Target, a UPF0033 domain-containing protein from Alphaproteobacteria: MTARHRHFLDATGLVCPLPVLRARKVLQHMPEGAMLCITVTDDKAPRDFEDFCRDGGHKLESVTPVMDGIEIVILCGPKPPEEKEIAR

Starting binder, a nanobody numbered sequentially along its chain: QVQLVESGGGSVQAGGSLRLSCAASGNISSLNAMGWFRQGPGKEREGVASILLKIDWAYYTDSVKGRFTISQDNAKNTIYLQMNSLKPEDTAMYFCAGQVNYGVPINSPSGYNYWGRGTQVTVSS

In silico complex, binder last:
Amino acid sequence: MTARHRHFLDATGLVCPLPVLRARKVLQHMPEGAMLCITVTDDKAPRDFEDFCRDGGHKLESVTPVMDGIEIVILCGPKPPEEKEIAR
Amino acid sequence: QVQLVESGGGSVQAGGSLRLSCAASGNISSLNAMGWFRQGPGKEREGVASILLKIDWAYYTDSVKGRFTISQDNAKNTIYLQMNSLKPEDTAMYFCAGQVNYGVPINSPSGYNYWGRGTQVTVSS
């Protein structure tokens, strides 16, 4: 795993549950330890991502106010046992 | 211009509780976030808990999750830090801070523009 695995997702304008659903799809294809940088405008998104990370074994690394919303950075966690089996 | 005044610090035995308050005045509508930061002797200032004011969402550093709670009272322009299950390691000067900048994480002290004078918290074993 390397710091060169940075991914970006523009989820501005999307509302619950779309930002989390989009992020889940991207994270499924990311290696453990890579980072996903997500921009959102929905005020519910930080709480939704907090819950998503806790339930999915990811880490919410940072939350940053930006001019047109909020940037959320997630560290991709270990794959679920089912996904690890499939990826073999 | 924003002025921040902390209160509620003091001395307590390990396992005890304290509640810090930080009253904000001045151009408070410009604030995106407020937070609590701490600095122990010979250590760098570190984030403890921060809150995005508009959406009432809080971030906590791992070492305080489950023990500390940040909250706000918008009518009083005040944030609080409820500190439970205190440990000697929590001993530090605690600072209230306010962020108007964009582009820096709310848990990073470098993103904060306004700082209180600090209130001392001492936890004896």

The site spans target strand residues K59 to V66 and I70, helix residues P46, R47 and E50, and loop residues D43 and M67. The binder's CDR2 reaches the helix, while CDR3 forms backbone hydrogen bonds with the strand. All structures and binding outcomes here are computed, not measured. Each mutant is built from and compared with the reference, the best design up to that point.

## Mutant 1: N32L, Q99M

Predicted binding strength with N32L and Q99M is higher than for the starting design. In CDR1, L32 rests on target P65 as asparagine did. In CDR3, M99 packs against the same proline, which glutamine only grazed. Two nonpolar side chains probably suit the proline ring better than two amides. Both replacements enter the reference.

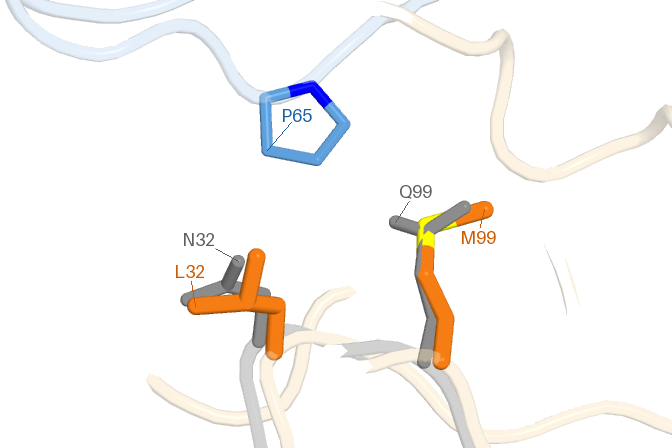
N32L and Q99M beside target P65, with old side chains gray, new ones orange and target residues blue. Here and below, any dashes link polar atoms that lie close in one sampled model; some don't hold up in repeat predictions, and the text doesn't count them.

## Mutant 2: N101F, P105T

The CDR3 mutant with N101F and P105T is modelled as a weaker binder. F101 finds no lasting contact, where asparagine brushed target P65. T105 trades proline's packing on target S62 for hydrogen bonds to V63 and T64. The contacts alone do not explain the decline.

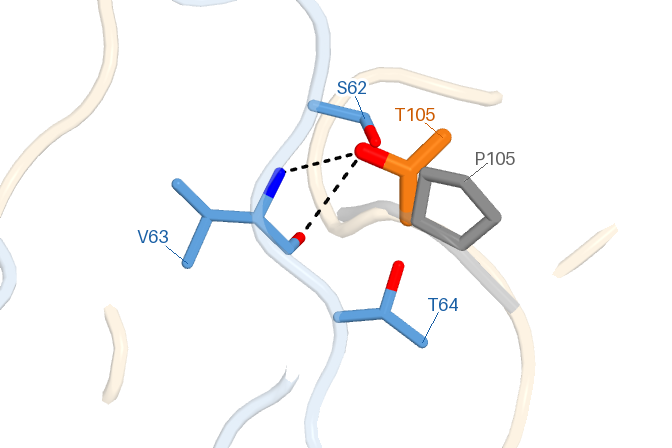
P105T with target S62, V63 and T64.

## Mutant 3: L32I, W57R

After L32I and W57R, the predicted interface is much less stable. I32 still touches target P65. In CDR2, W57 covered target P46, R47, L60 and V63 and hydrogen-bonded to E50. Arginine forms a salt bridge with E50 but keeps only R47 as a packing partner, bringing like charges together. Lost coverage and repulsion probably outweigh the bridge and the new contacts made by binder Y59.

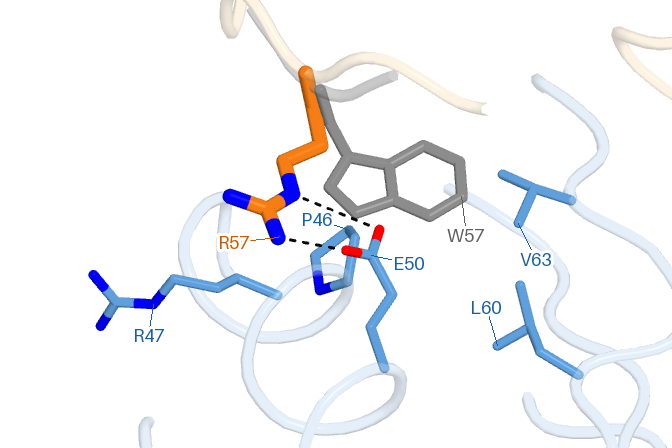
W57R among target P46, R47, E50, L60 and V63.

## Mutant 4: L52V, W57T, V104Y

With L52V, W57T and V104Y, much of the predicted affinity is lost. No reliable binding pose emerges, so the new contacts are unknown. The mutant shortens L52, which touched target P65, removes the broad ring at 57, and enlarges V104, which skimmed target T64 and P65.

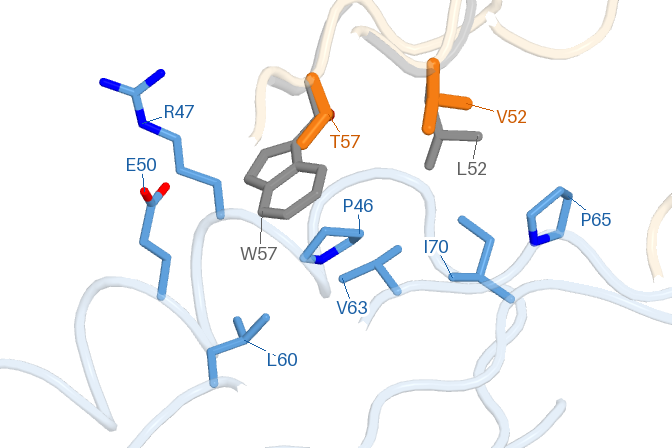
W57T and L52V laid onto the earlier pose, near target P46, R47, V63 and P65.

## Mutant 5: L32M, L52Y

The computed effect of L32M and L52Y on binding is roughly neutral. M32 stays on target P65, and Y52 reaches beyond that proline to V63 and I70. Binder I55 also gains target I70, but M99 loses P65, which may offset the gains. The reference stands.

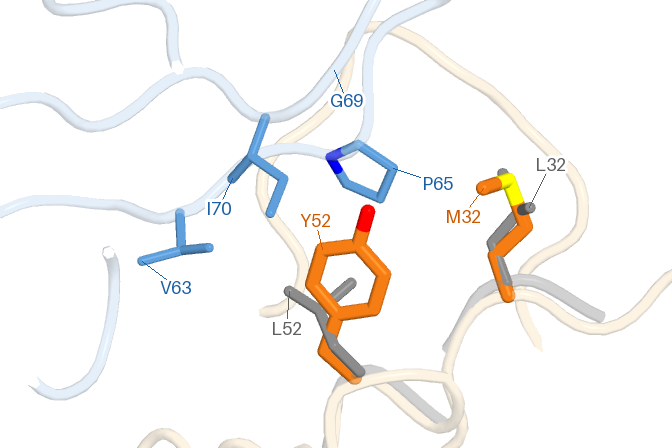
L52Y and L32M with target V63, P65 and I70.

## Mutant 6: Y102Q, G103D, P105R

Y102Q, G103D and P105R are expected to make the binder far inferior to the reference. Y102 lay across target P65, V66 and M67, whereas glutamine reaches only V66. D103 keeps the backbone bond to target P65. R105 still packs on target S62 but sits near the positive R6. Reduced packing and repulsion may both contribute.

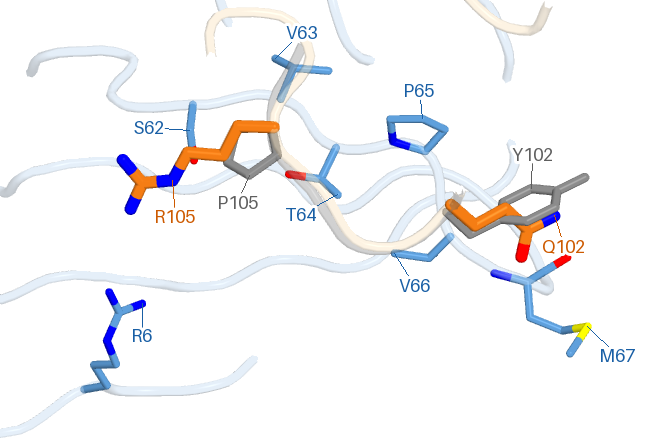
Y102Q and P105R near target R6, S62, P65, V66 and M67.

## Mutant 7: Y102R, G103Y, I106F

Predicted binding with Y102R, G103Y and I106F is far below the reference. R102 hydrogen-bonds to the target's V66 backbone but loses tyrosine's packing, while Y103 takes up V66 and M67. F106 packs on target V63 instead of P65. Both backbone bonds to the strand survive, so the added bulk may be spoiling the loop's fit in subtler ways.

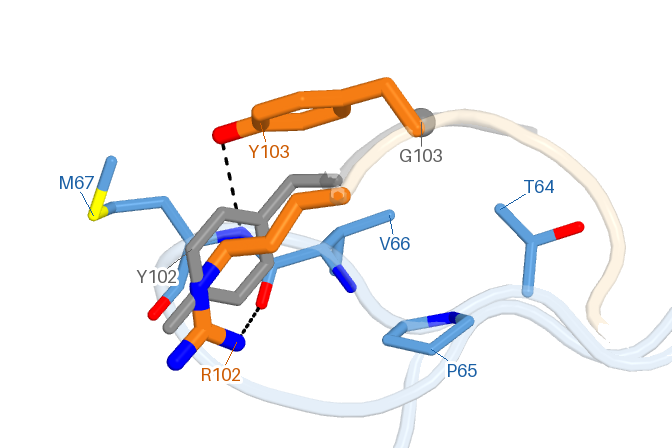
G103Y and Y102R along target T64 to M67.

## Mutant 8: N101L, Y102V, I106W

The mutant carrying N101L, Y102V and I106W is modelled as a much weaker binder. It has no dependable pose. All three original residues lay against or near target P65, and shrinking 102 while enlarging 106 may disrupt the fit around it.

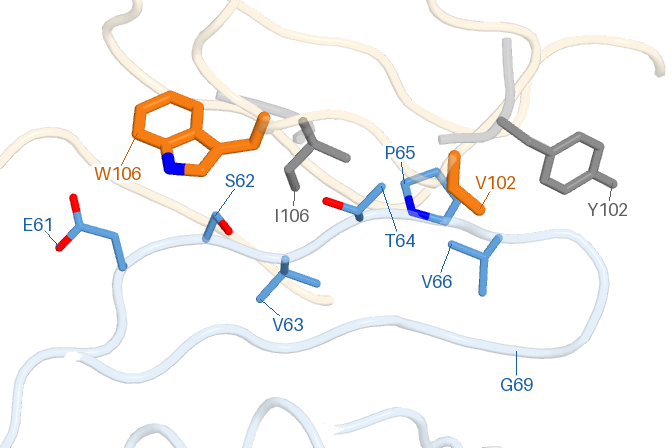
Y102V and I106W laid onto the earlier pose, along target E61 to V66.

## Mutant 9: P105Y, I106W

After P105Y and I106W, the interface is predicted to be far less stable. The binder again cannot be placed with confidence. P105 lay on target S62, and I106 packed on P65 while bonding to the V63 backbone. Two large rings may not fit so close to the strand.

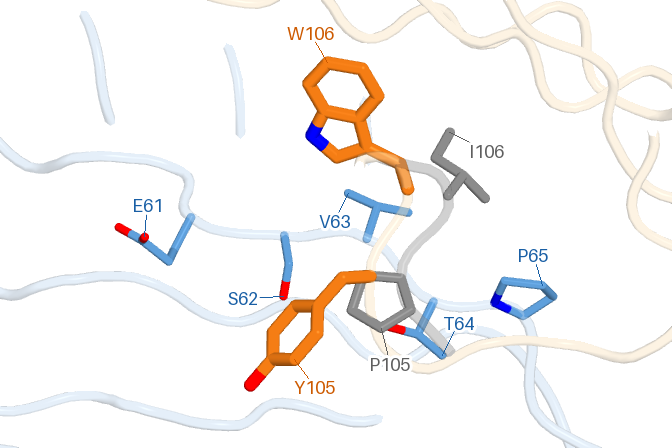
P105Y and I106W laid onto the earlier pose, along target E61 to P65.

## Mutant 10: Y102K, P105S

With Y102K and P105S, predicted affinity is essentially neither gained nor lost. K102 packs on target P65 and V66, probably through its hydrocarbon stem, but misses M67. S105 exchanges packing on target S62 for a backbone bond to T64. Binder Y59 gains contact with target E61 as L32 leaves P65. The reference is unchanged.

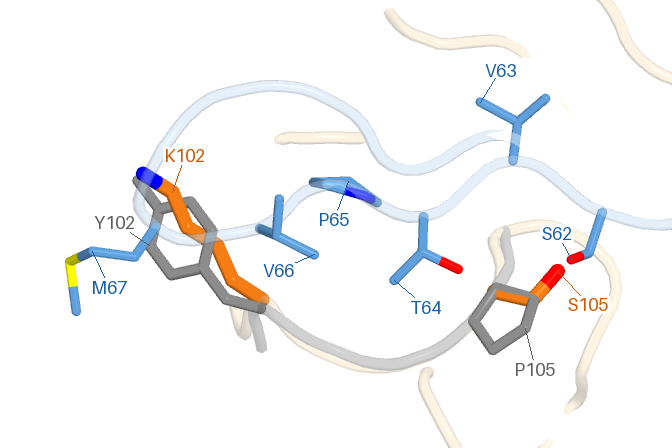
Y102K and P105S along target S62 to M67.

## Mutant 11: L53P, W57F, Y102R

The computed effect of L53P, W57F and Y102R on binding is favorable. Neither residue at 53 holds a target contact. F57 gives up target L60 and the hydrogen bond to E50, yet packs on P46, R47, E50 and V63. R102 keeps all three of tyrosine's partners and adds a bond to the target's V66 backbone, so unlike in mutant 7 it both packs and bonds.

Binder L52 leaves target P65, but Y59 gains bonds to the target's L60 and E61 backbone, and binder D62 forms a salt bridge with target K59. No replacement can be credited alone, and all three enter the reference.

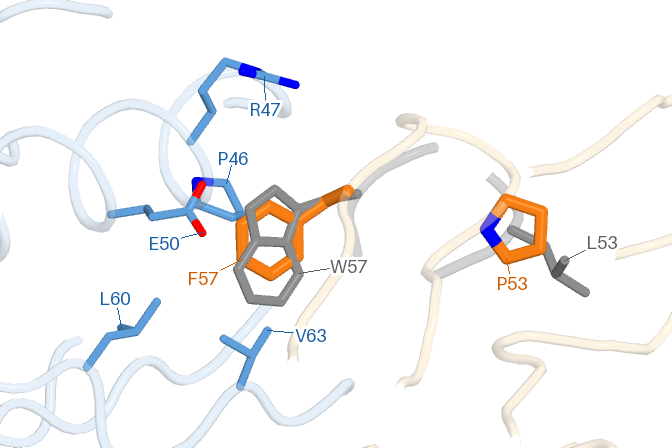
W57F and L53P, with target P46, R47, E50, L60 and V63.

## Mutant 12: R102M, G103A

R102M and G103A are expected to leave the binder inferior to the reference. M102 preserves packing on target P65, V66 and M67, but its side chain cannot donate arginine's hydrogen bond. A103 retains its backbone bond, while binder M99 loses target P65. Either loss, or the added methyl group at 103, could be responsible.

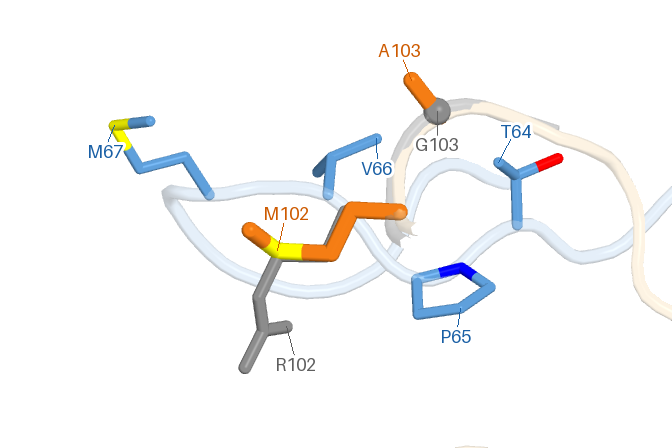
R102M and G103A along target T64 to M67.

## Mutant 13: K54D, I55L, F57M

Predicted binding with K54D, I55L and F57M falls far below the reference. Position 54 stays clear of the target. L55 keeps target D43 but loses P46, and M57 keeps P46 and V63 but loses R47 and E50. Binder Y59 also drops its bond to target L60. Hydrophobicity alone seems insufficient to cover the helix.

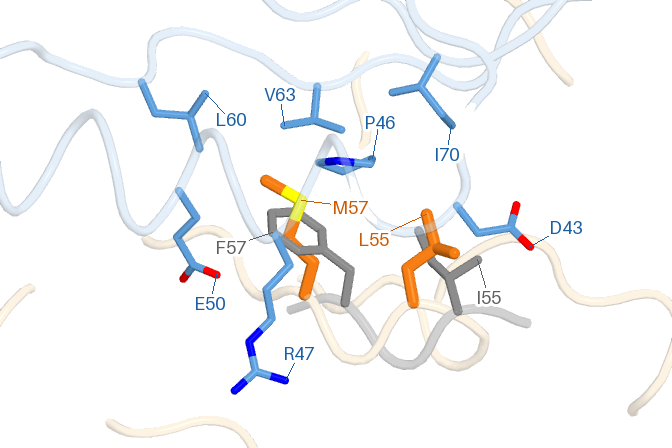
F57M and I55L near target D43, P46, R47, E50 and V63.

## Mutant 14: D56N, F57N, Y59F

The mutant with D56N, F57N and Y59F is modelled as a far weaker binder. Its pose is unresolved. It removes a negative charge near target R47, the ring on the helix, and the hydroxyl that presumably links binder Y59 to the strand backbone.

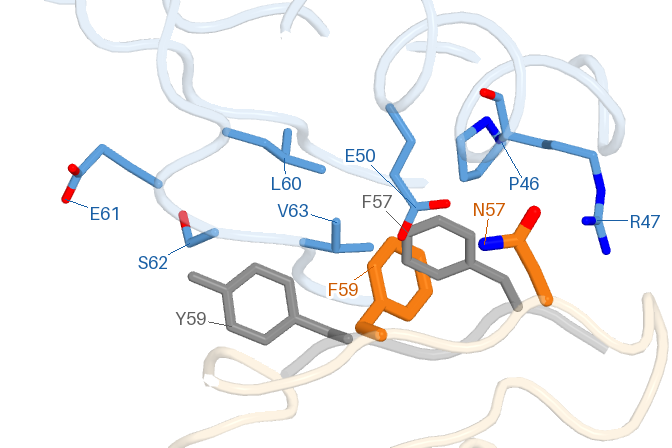
F57N and Y59F with target P46, R47, E50 and L60 to V63.

## Mutant 15: R102L, G103D, P105E

After R102L, G103D and P105E, the predicted interface is less stable. L102 covers target P65, V66 and M67 but lacks the bond to V66. D103 and E105 preserve the earlier contacts with target P65 and S62. The missing bond may matter, as may two new acidic groups that find no salt bridge.

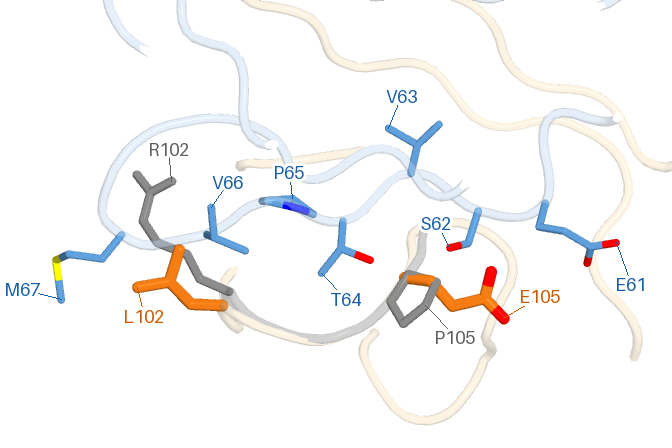
R102L and P105E along target E61 to M67.

## Mutant 16: K54N, F57L, R102S

With K54N, F57L and R102S, predicted affinity drops sharply. No trustworthy pose is found. K54 had no steady contact, so the likelier causes are losing the ring at 57 and the long side chain that spanned target P65 to M67.

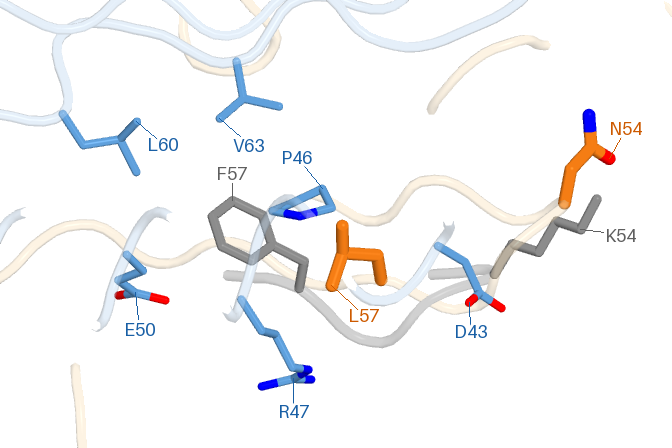
F57L and K54N near target D43, P46, R47, E50 and V63.

## Mutant 17: I55V, F57E, Y59L

The computed effect of I55V, F57E and Y59L is strongly unfavorable. The binder's placement is uncertain. Valine shortens the side chain that met target D43 and P46, glutamate puts an acid where a ring touched target E50, and leucine lacks tyrosine's hydroxyl. Any of these could loosen CDR2.

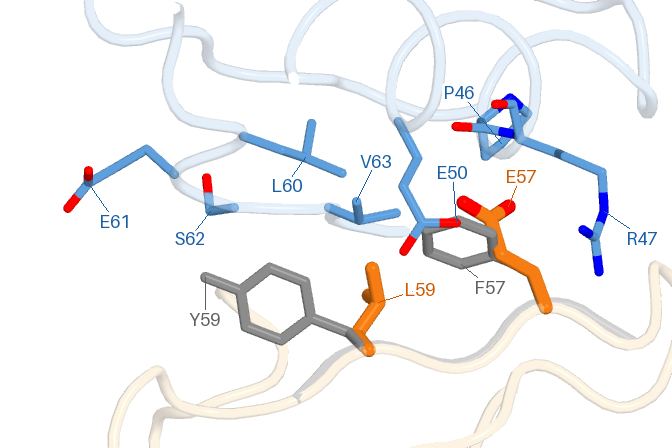
Y59L and F57E laid onto the earlier pose, near target P46, R47, E50, L60 and E61.

## What the target wants

The best design is mutant 11, which carries N32L, L53P, W57F, Q99M and Y102R. It has a confidently modelled interface and is predicted to bind better than the start.

Its sequence: QVQLVESGGGSVQAGGSLRLSCAASGNISSLLAMGWFRQGPGKEREGVASILPKIDFAYYTDSVKGRFTISQDNAKNTIYLQMNSLKPEDTAMYFCAGMVNRGVPINSPSGYNYWGRGTQVTVSS

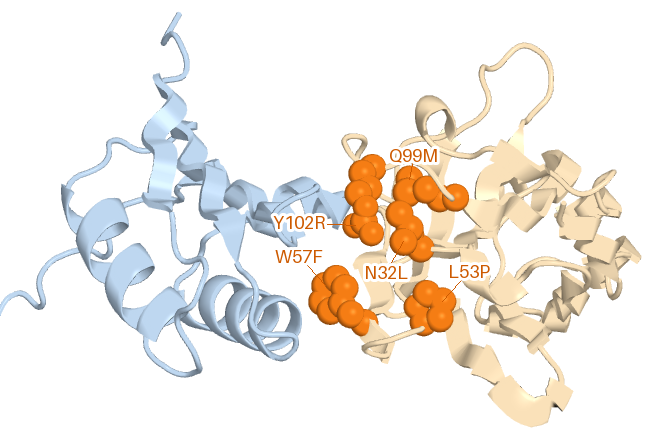
The final complex, with the target pale blue, the binder pale orange and side chains that differ from the start as orange spheres.

Every mutant combines replacements, so preferences at single positions are inferences. On the helix side, the predictions favor an aromatic ring at binder 57, covering target P46, R47 and V63. Every mutant without one fares far worse. They also favor keeping I55 against target D43 and P46, Y59 bonded to the strand backbone, and D62 paired with target K59.

Along the strand, the predictions favor nonpolar side chains at binder 32 and 99 around target P65, and a long residue at 102 spanning P65 to M67, with arginine adding a backbone bond. Binder G103 and I106 hold the backbone pairing, and every mutant that enlarges either is predicted to bind worse. At 105, proline or serine appears acceptable. The models argue against crowding this stretch of CDR3, placing positive charges beside target R47 or R6, and giving up broad packing for a single polar contact.